# Editing a nanobody against amicyanin

The target was amicyanin: MRRPSIALLMALSLGMAVGSAQTVCAEPAVHTVTIDSMQYSPPTLTVKVGETVVWVNRDPFPHTVTAQTGDFDSKGIAPGESWQFKPTKKGKFPYFCRFHPTMKGTLRVE

The starting nanobody, numbered sequentially, was: EVQLVESGGGLVQPGGSLRLSCAASGRTFDIYIVAWYRQAPGKGRELVAGINNDGTIRYADSVKGRFTISRDNAKNTLYLQMNSLRPEDTAVYYCAALRPSRRGGRYVFSIDNLYWGQGTLVTVSS

A model of the two together, with the target as the first chain:
């Protein structure tokens, strides 16, 4: 009738190798700008030529990412969607939302 | 094309209330993203409150708890109930409607489908 609970004997198999997945090479930098509360966050972002910028719209309204200089225009970014841009020119690019002209941001490309 | 006409603006004392209405004509209203904007003297036009096409509502932080947006699709009318009014709420209030279009079963949005009313003045005198 006596059966020892063996649960106590299992305590040591925890010599778990720490996962060494940290050695996975990263892709070229991807920067995220969040659109929320009628704001671009961060409002100013600096990236290098060839890096990718992703605008993620977390507002219940459509927004745009429209450069004042004409260098880029996302058109409408629907609620819950995103838009990617990979700059090819160095410079300072003020941008705004065409639906909400007081919403402003700046992309700096080095 | 949709035509928008605001009404209900006027002069009110601080702490008072107003109800703005926006009557739409020309097209059915029910698929539109609709909003109230305002423009104070010397400032840009800013969002006050909006209802997207799935019914999600958003308020500017400055009006949360004081203003209520609603719409009556049967009457093609958008409302803004404004309570606890403050001098800083003084502005011309605009109704706006944005018609989505379809592309492959998804809604897409263009500035060309954004329609504005003429505005109604709200003055909150101290």
């Amino acid at each position: 009738m006596r059966r020892p609970s063996i649960a106590l004997l299992m305590a040591l198999s925890l010599g778990m190798a720490v996962g060494s997945a940290q050695t996975v090479c990263a892709e070229p930098a991807v920067h995220t700008v969040t659109i929320d509360s009628m704001q671009y966050s961060p409002p100013t972002l600096t990236v290098k030529v060839g890096e990718t910028v992703v605008w993620v719209n977390r507002d219940p309204f459509p927004h745009t990412v429209t450069a004042q200089t004409g260098d880029f225009d996302s058109k409408g970014i629907a609620p819950g969607e995103s838009w990617q841009f990979k700059p090819t020119k160095k410079g300072k690019f003020p941008y705004f939302c065409r639906f909400h002209p007081t919403m402003k941001g700046t992309l700096r490309v080095e | 094309e949709v035509q928008l006409v605001e009404s209900g603006g006027g002069l009110v004392q601080p702490g008072g209330s107003l109800r703005l209405s926006c009557a739409a004509s020309g097209r059915t209203f029910d698929i539109y993203i609709v909003a109230w904007y305002r423009q104070a003297p010397g400032k840009g036009r800013e969002l006050v409150a909006g209802i997207n096409n799935d019914g999600t509502i958003r308020y500017a932080d400055s009006v949360k708890g004081r203003f209520t947006i609603s719409r009556d699709n049967a009457k093609n009318t958008l409302y803004l109930q404004m309570n606890s009014l403050r001098p800083e709420d003084t502005a011309v209030y605009y109704c706006a409607a944005l018609r989505p279009s379809r592309r492959g079963g998804r809604y897409v949005f263009s500035i060309d489908n954004l329609y504005w009313g003429q505005g109604t003045l709200v003055t909150v005198s101290s």

Every structure and effect described here was predicted by computer, with nothing measured in the lab.

## Design 1

Ile33→Ser in CDR1, with Leu98→Ile and Ser110→Asp in CDR3, was predicted to diminish binding relative to the start. Ile33 had rested against the target's Phe61 and Pro62, and Leu98 against its Phe99, which Ser110 only grazed. No reliable pose emerged. Lost hydrophobic contact was a plausible cause, but no single edit could be blamed.

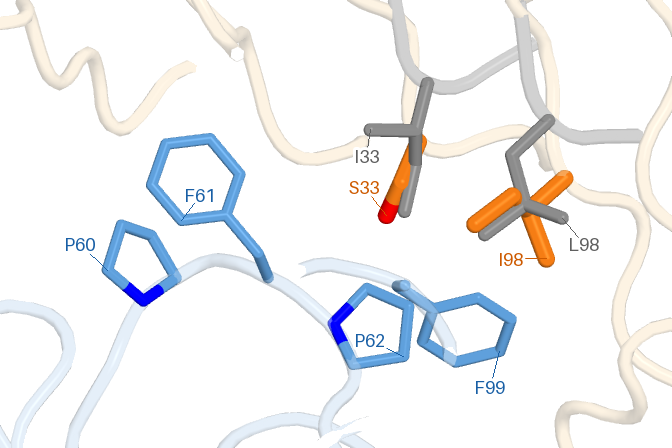
Leu98→Ile and Ile33→Ser, with old side chains gray, new ones orange, and target Pro60, Phe61, Pro62 and Phe99 blue. Here and below, any dashes link polar atoms that lie close in one sampled model; the discussion ignores those that don't recur across predictions.

## Design 2

With Asp54→Arg in CDR2 and Leu98→Phe in CDR3, predicted binding improved, making this the current lead. Phe98 reached target Pro62 as well as Phe99, while position 54 made no lasting contact before or after. Elsewhere, Ile33 met target Pro79 and Arg58 paired with target Asp36, but Asn52 lost its hydrogen bond to the target's Pro60 backbone. Either edit could have been responsible.

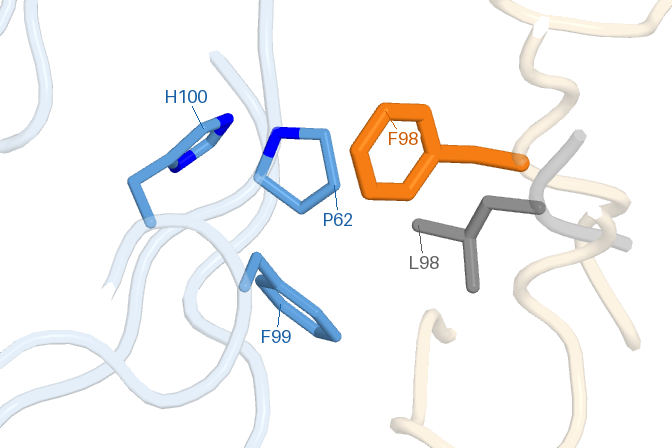
Leu98→Phe beside target Pro62, Phe99 and His100.

## Design 3

Two CDR2 edits, Gly50→Leu and Asn52→Val, weakened the modelled interaction and were dropped. Gly50 had skimmed target Phe61, and Asn52 had lain against target Pro60. The new complex was too uncertain to read, though branched side chains may have fitted this spot poorly.

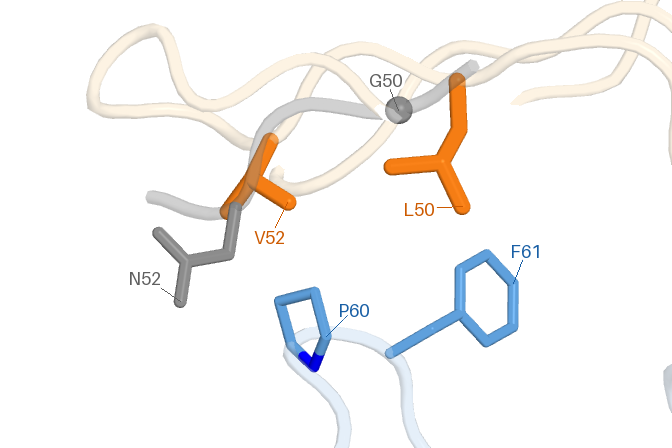
Gly50→Leu and Asn52→Val near target Pro60 and Phe61.

## Design 4

Arg58→Gly in CDR2 and Tyr107→Phe in CDR3 reduced predicted binding, so the current lead stood. The nanobody's Arg58 had formed salt bridges with target Asp36 and Asp59, hydrogen-bonded to target Ser37, and leaned on target Pro60 and Phe61. Tyr107 had only brushed target Ala78. Removing the arginine seemed the likelier cause, although no dependable pose was available to check.

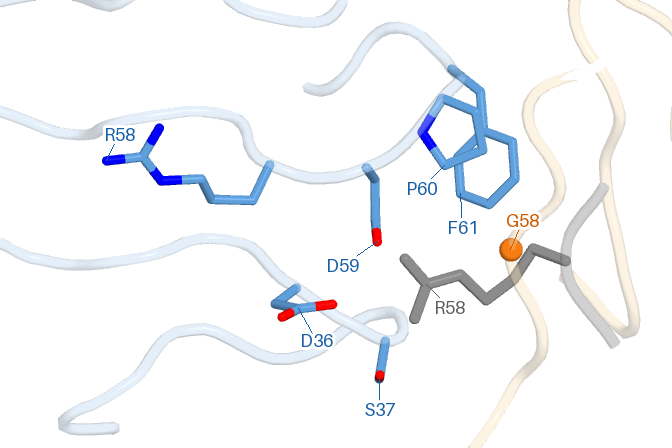
The nanobody's Arg58→Gly among the target's Asp36, Ser37, Arg58, Asp59, Pro60 and Phe61.

## Design 5

Phe98→Tyr in CDR3 left predicted binding essentially unchanged and was not kept. The ring still met target Pro62 and Phe99, and tyrosine added a hydrogen bond to target His100. That bond may only have repaid the cost of taking a hydroxyl out of water.

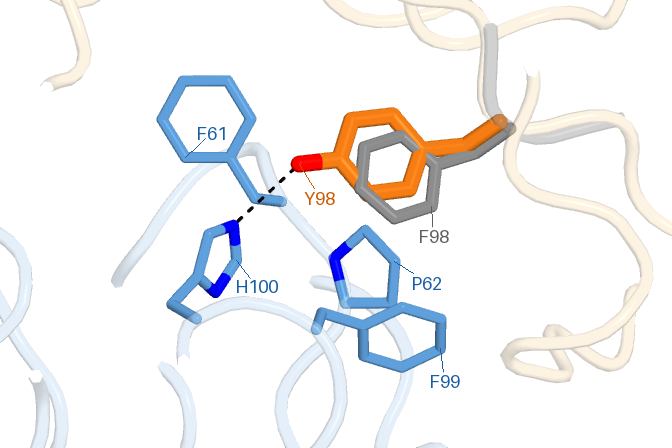
Phe98→Tyr with target Phe61, Pro62, Phe99 and His100.

## Design 6

After Ser110→Met in CDR3, the modelled interaction was about as strong as before. Both side chains hardly reached target Phe99, so the longer, oilier methionine apparently found little to cover. Serine stayed.

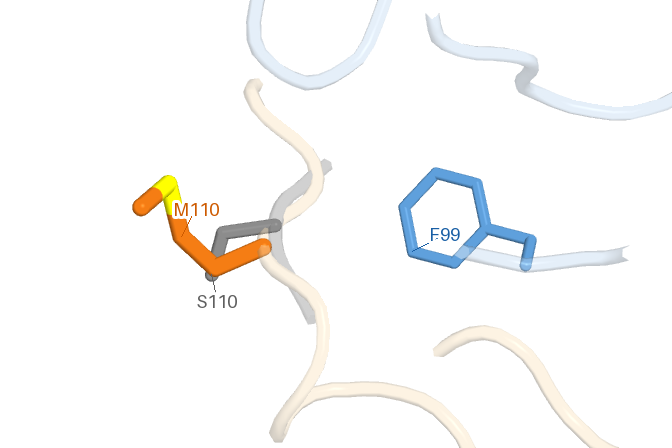
Ser110→Met near target Phe99.

## Design 7

Phe98→Leu, restoring the original CDR3 residue, was predicted to boost binding and gave the new current lead. Leucine kept target Phe99 but gave up Pro62. Framework Tyr37 moved its hydrogen bond from target His100 to the Phe99 backbone, while Asn52 regained its bond to the target's Pro60 backbone and met Phe61. Ile33 and Leu47 let go of target Pro79 and Phe61, respectively.

The smaller side chain may have let its neighbours settle better. Only Asp54→Arg now distinguished the current lead from the start, so the gain over the start belonged to that edit, though no direct contact explained it.

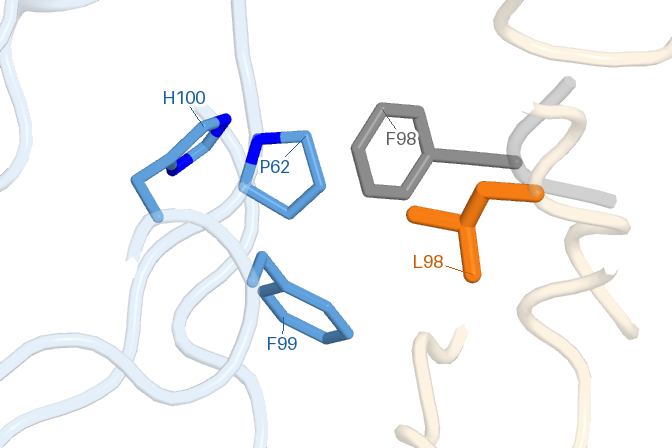
Phe98→Leu beside target Pro62, Phe99 and His100.

## Design 8

Arg58→Tyr in CDR2 made no clear difference to predicted binding, and arginine remained. Tyrosine kept the contact with target Phe61 but exchanged polar bonds to target Ser37 and Asp59 for contact with Met38. Hydrophobic packing seemed to compensate for the lost bonds.

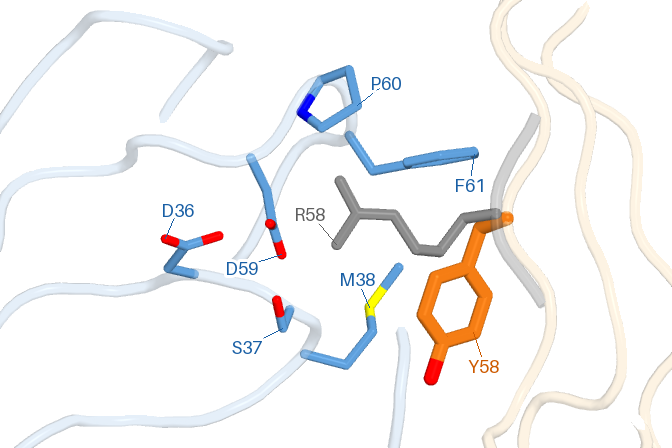
Arg58→Tyr with target Ser37, Met38, Asp59 and Phe61.

## Design 9

With Gly50→Phe in CDR2, predicted binding held roughly level, and the edit was set aside. The new ring lay against target Pro60 and Phe61, but the nanobody's Asn52 and Arg58 both lost Phe61, and Arg58 lost its salt bridge to target Asp59. Gains and losses probably cancelled.

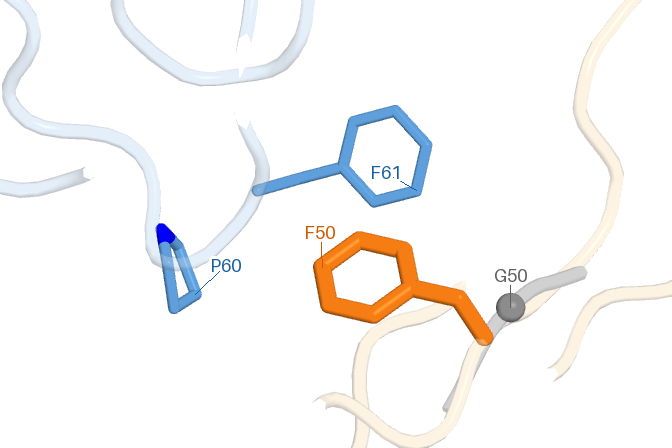
Gly50→Phe beside target Pro60 and Phe61.

## Design 10

Gly50→Arg and Arg58→Met in CDR2, plus Phe109→Leu in CDR3, made the modelled interaction far weaker, and none was kept. Phe109 had spanned target Pro62, Ala78 and Phe99. Leucine offered less surface, methionine could not reproduce Arg58's salt bridge, and Arg50 put a charge near the target's nonpolar Phe61. Without a trustworthy pose, all remained suspects.

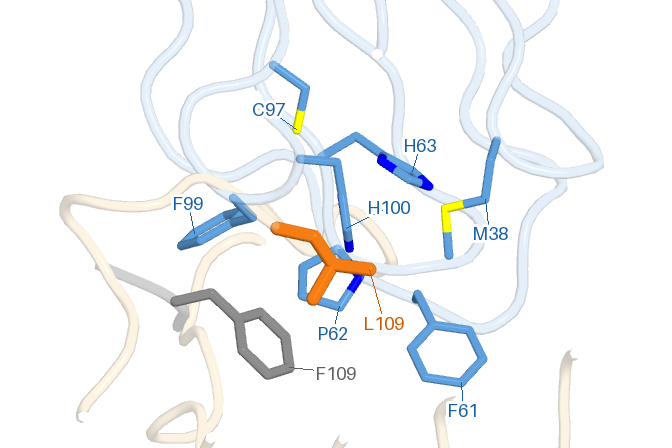
Phe109→Leu, overlaid on the earlier pose, with target Phe61, Pro62, Phe99 and His100.

## Design 11

Ile31→Leu in CDR1 was predicted to diminish binding, so isoleucine stayed. Neither residue touched the target consistently, yet the nanobody's Phe109 lost contact with target Phe99. The altered branching may have acted indirectly through loop shape.

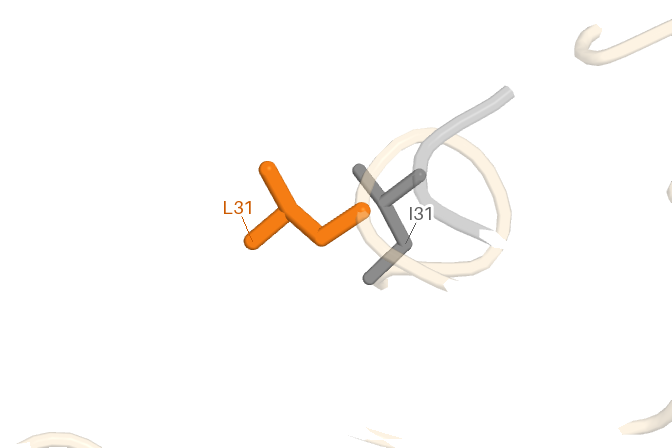
Ile31→Leu, with no target residue close enough to draw.

## Design 12

Tyr107→Glu in CDR3 strengthened the modelled interaction and joined the current lead. Like tyrosine, glutamate merely grazed target Ala78, so its contacts did not explain why an acid did better than an aromatic ring.

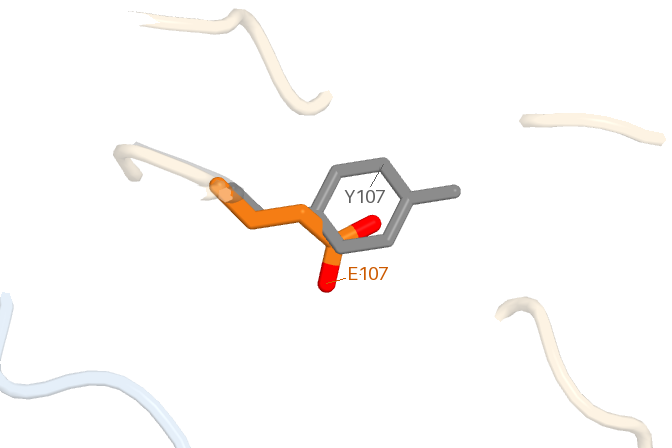
Tyr107→Glu, with no target residue near enough to show.

## Design 13

When Asn52→Tyr, Thr56→Phe and Arg58→Gln were combined in CDR2, predicted binding was greatly reduced, and the current lead stood. The original residues had together gripped target Asp59, Pro60 and Phe61, including Asn52's hydrogen bond and Arg58's salt bridge. The variant could not be placed reliably. Large rings may have crowded this target loop, while glutamine lacked the charge to pair with Asp59.

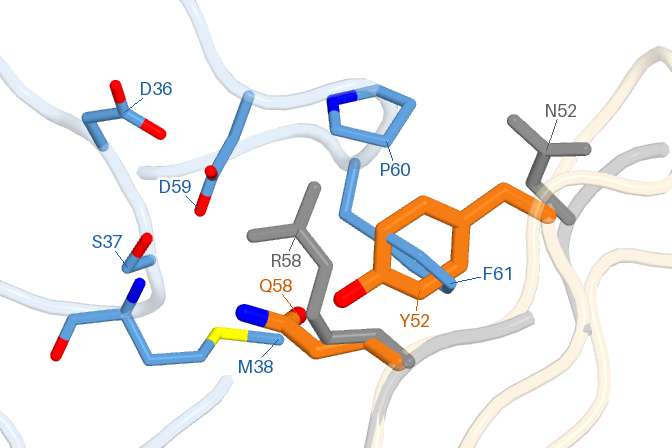
Arg58→Gln and Asn52→Tyr, overlaid on the earlier pose, near target Asp59, Pro60 and Phe61.

## Design 14

Arg58→Tyr in CDR2, with Asn113→Asp and Leu114→Phe in CDR3, improved predicted binding, and all were carried forward. Tyr58 gave up target Asp59 and Pro60 to lie against Met38 and Phe61. Phe114 settled against target Phe99, which leucine had scarcely reached, while position 113 had no stable contact either way. Because Arg58→Tyr alone had been neutral earlier, the new aromatic contact at 114 was a plausible contributor, but it was never tested separately.

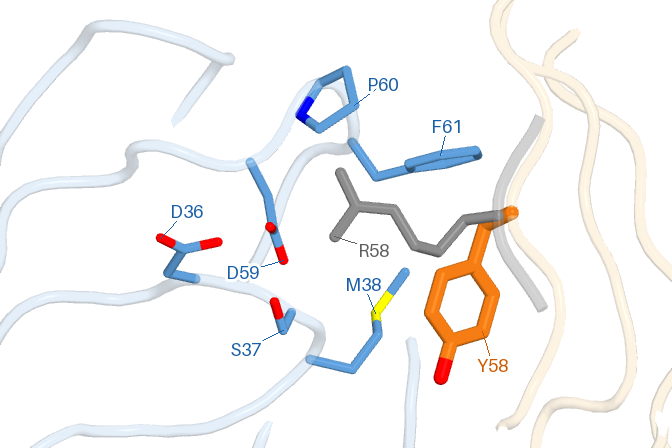
Arg58→Tyr among target Met38, Asp59, Pro60 and Phe61.

## Design 15

Leu98→Trp in CDR3 was predicted to diminish binding sharply and was discarded. Where leucine had touched only target Phe99, tryptophan also reached Phe61, Pro62 and His100. However, Tyr37's hydrogen bond switched from the target's Phe99 backbone to His100, Leu47 shifted from target His100 to Phe61, and Asn52 lost target Phe61. As with Phe98, extra bulk appeared to rearrange the surrounding interface, outweighing the added contacts.

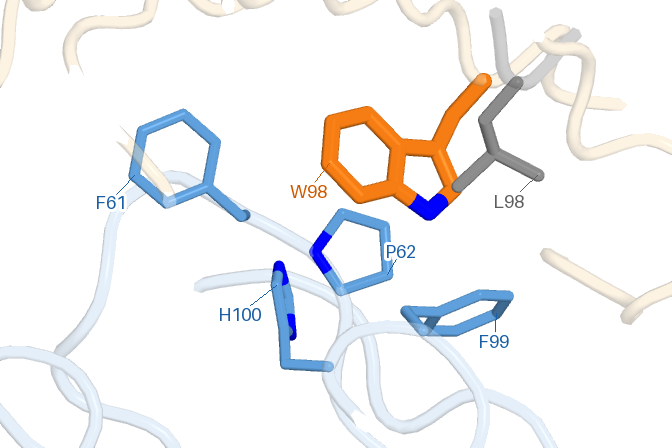
Leu98→Trp with target Phe61, Pro62, Phe99 and His100.

## Design 16

With Glu107→Arg and Phe109→Tyr in CDR3, the modelled interaction got weaker, and neither edit was kept. Arg107 lost the faint contact with target Ala78. Tyr109 preserved the packing against target Pro62, Ala78 and Phe99 and the backbone hydrogen bond with target Gly76. The contacts thus explained little, and either the charge reversal or a hydroxyl in nonpolar surroundings could have been responsible.

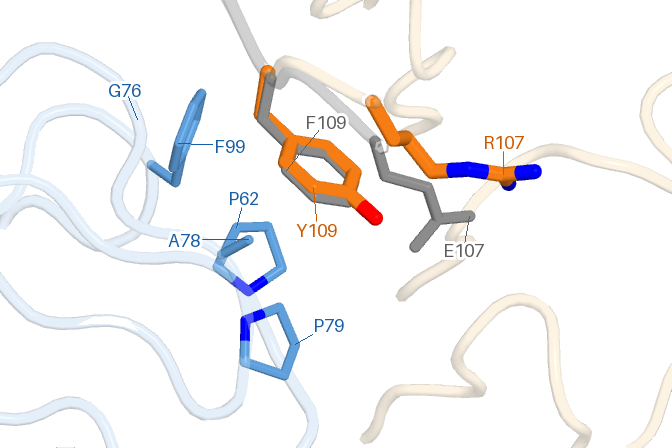
Phe109→Tyr and Glu107→Arg with target Pro62, Gly76, Ala78, Pro79 and Phe99.

## What the predictions favored

The best overall was Design 14: EVQLVESGGGLVQPGGSLRLSCAASGRTFDIYIVAWYRQAPGKGRELVAGINNRGTIYYADSVKGRFTISRDNAKNTLYLQMNSLRPEDTAVYYCAALRPSRRGGREVFSIDDFYWGQGTLVTVSS

It carried Asp54→Arg, Arg58→Tyr, Tyr107→Glu, Asn113→Asp and Leu114→Phe. Its predicted binding was far better than the start's, and its interface was modelled with confidence.

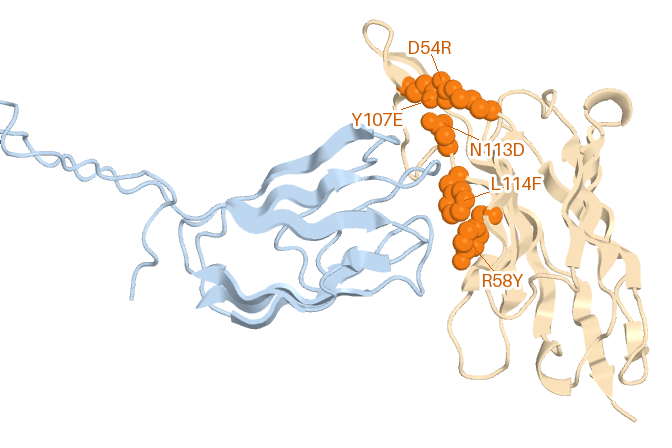
The final complex, with the target pale blue, the nanobody pale orange, and side chains that differ from the start as orange spheres.

The predictions favored hydrophobic coverage of amicyanin's loops. The nanobody's Leu98, Phe109, Ile111 and Phe114 gathered around target Phe99, while its Ile33, Leu47, Thr56 and Tyr58 covered target Met38 and Pro60 through Pro62. Polar anchors completed the fit: Tyr37 and Asn52 hydrogen-bonded to the target backbone, and Arg106 paired with target Glu81.

Position 98 did best with medium-sized leucine rather than an aromatic ring, and position 58 accepted either arginine or tyrosine. Arg54, Glu107 and Ile31 were preferred despite little or no contact. The predictions argued against tryptophan at 98 and, less certainly because the edits came in groups, against replacing Ile33, Asn52 or Phe109, or shrinking 58 to glycine. Added contacts brought no predicted benefit at 50 or 98 when they displaced those of neighbouring residues.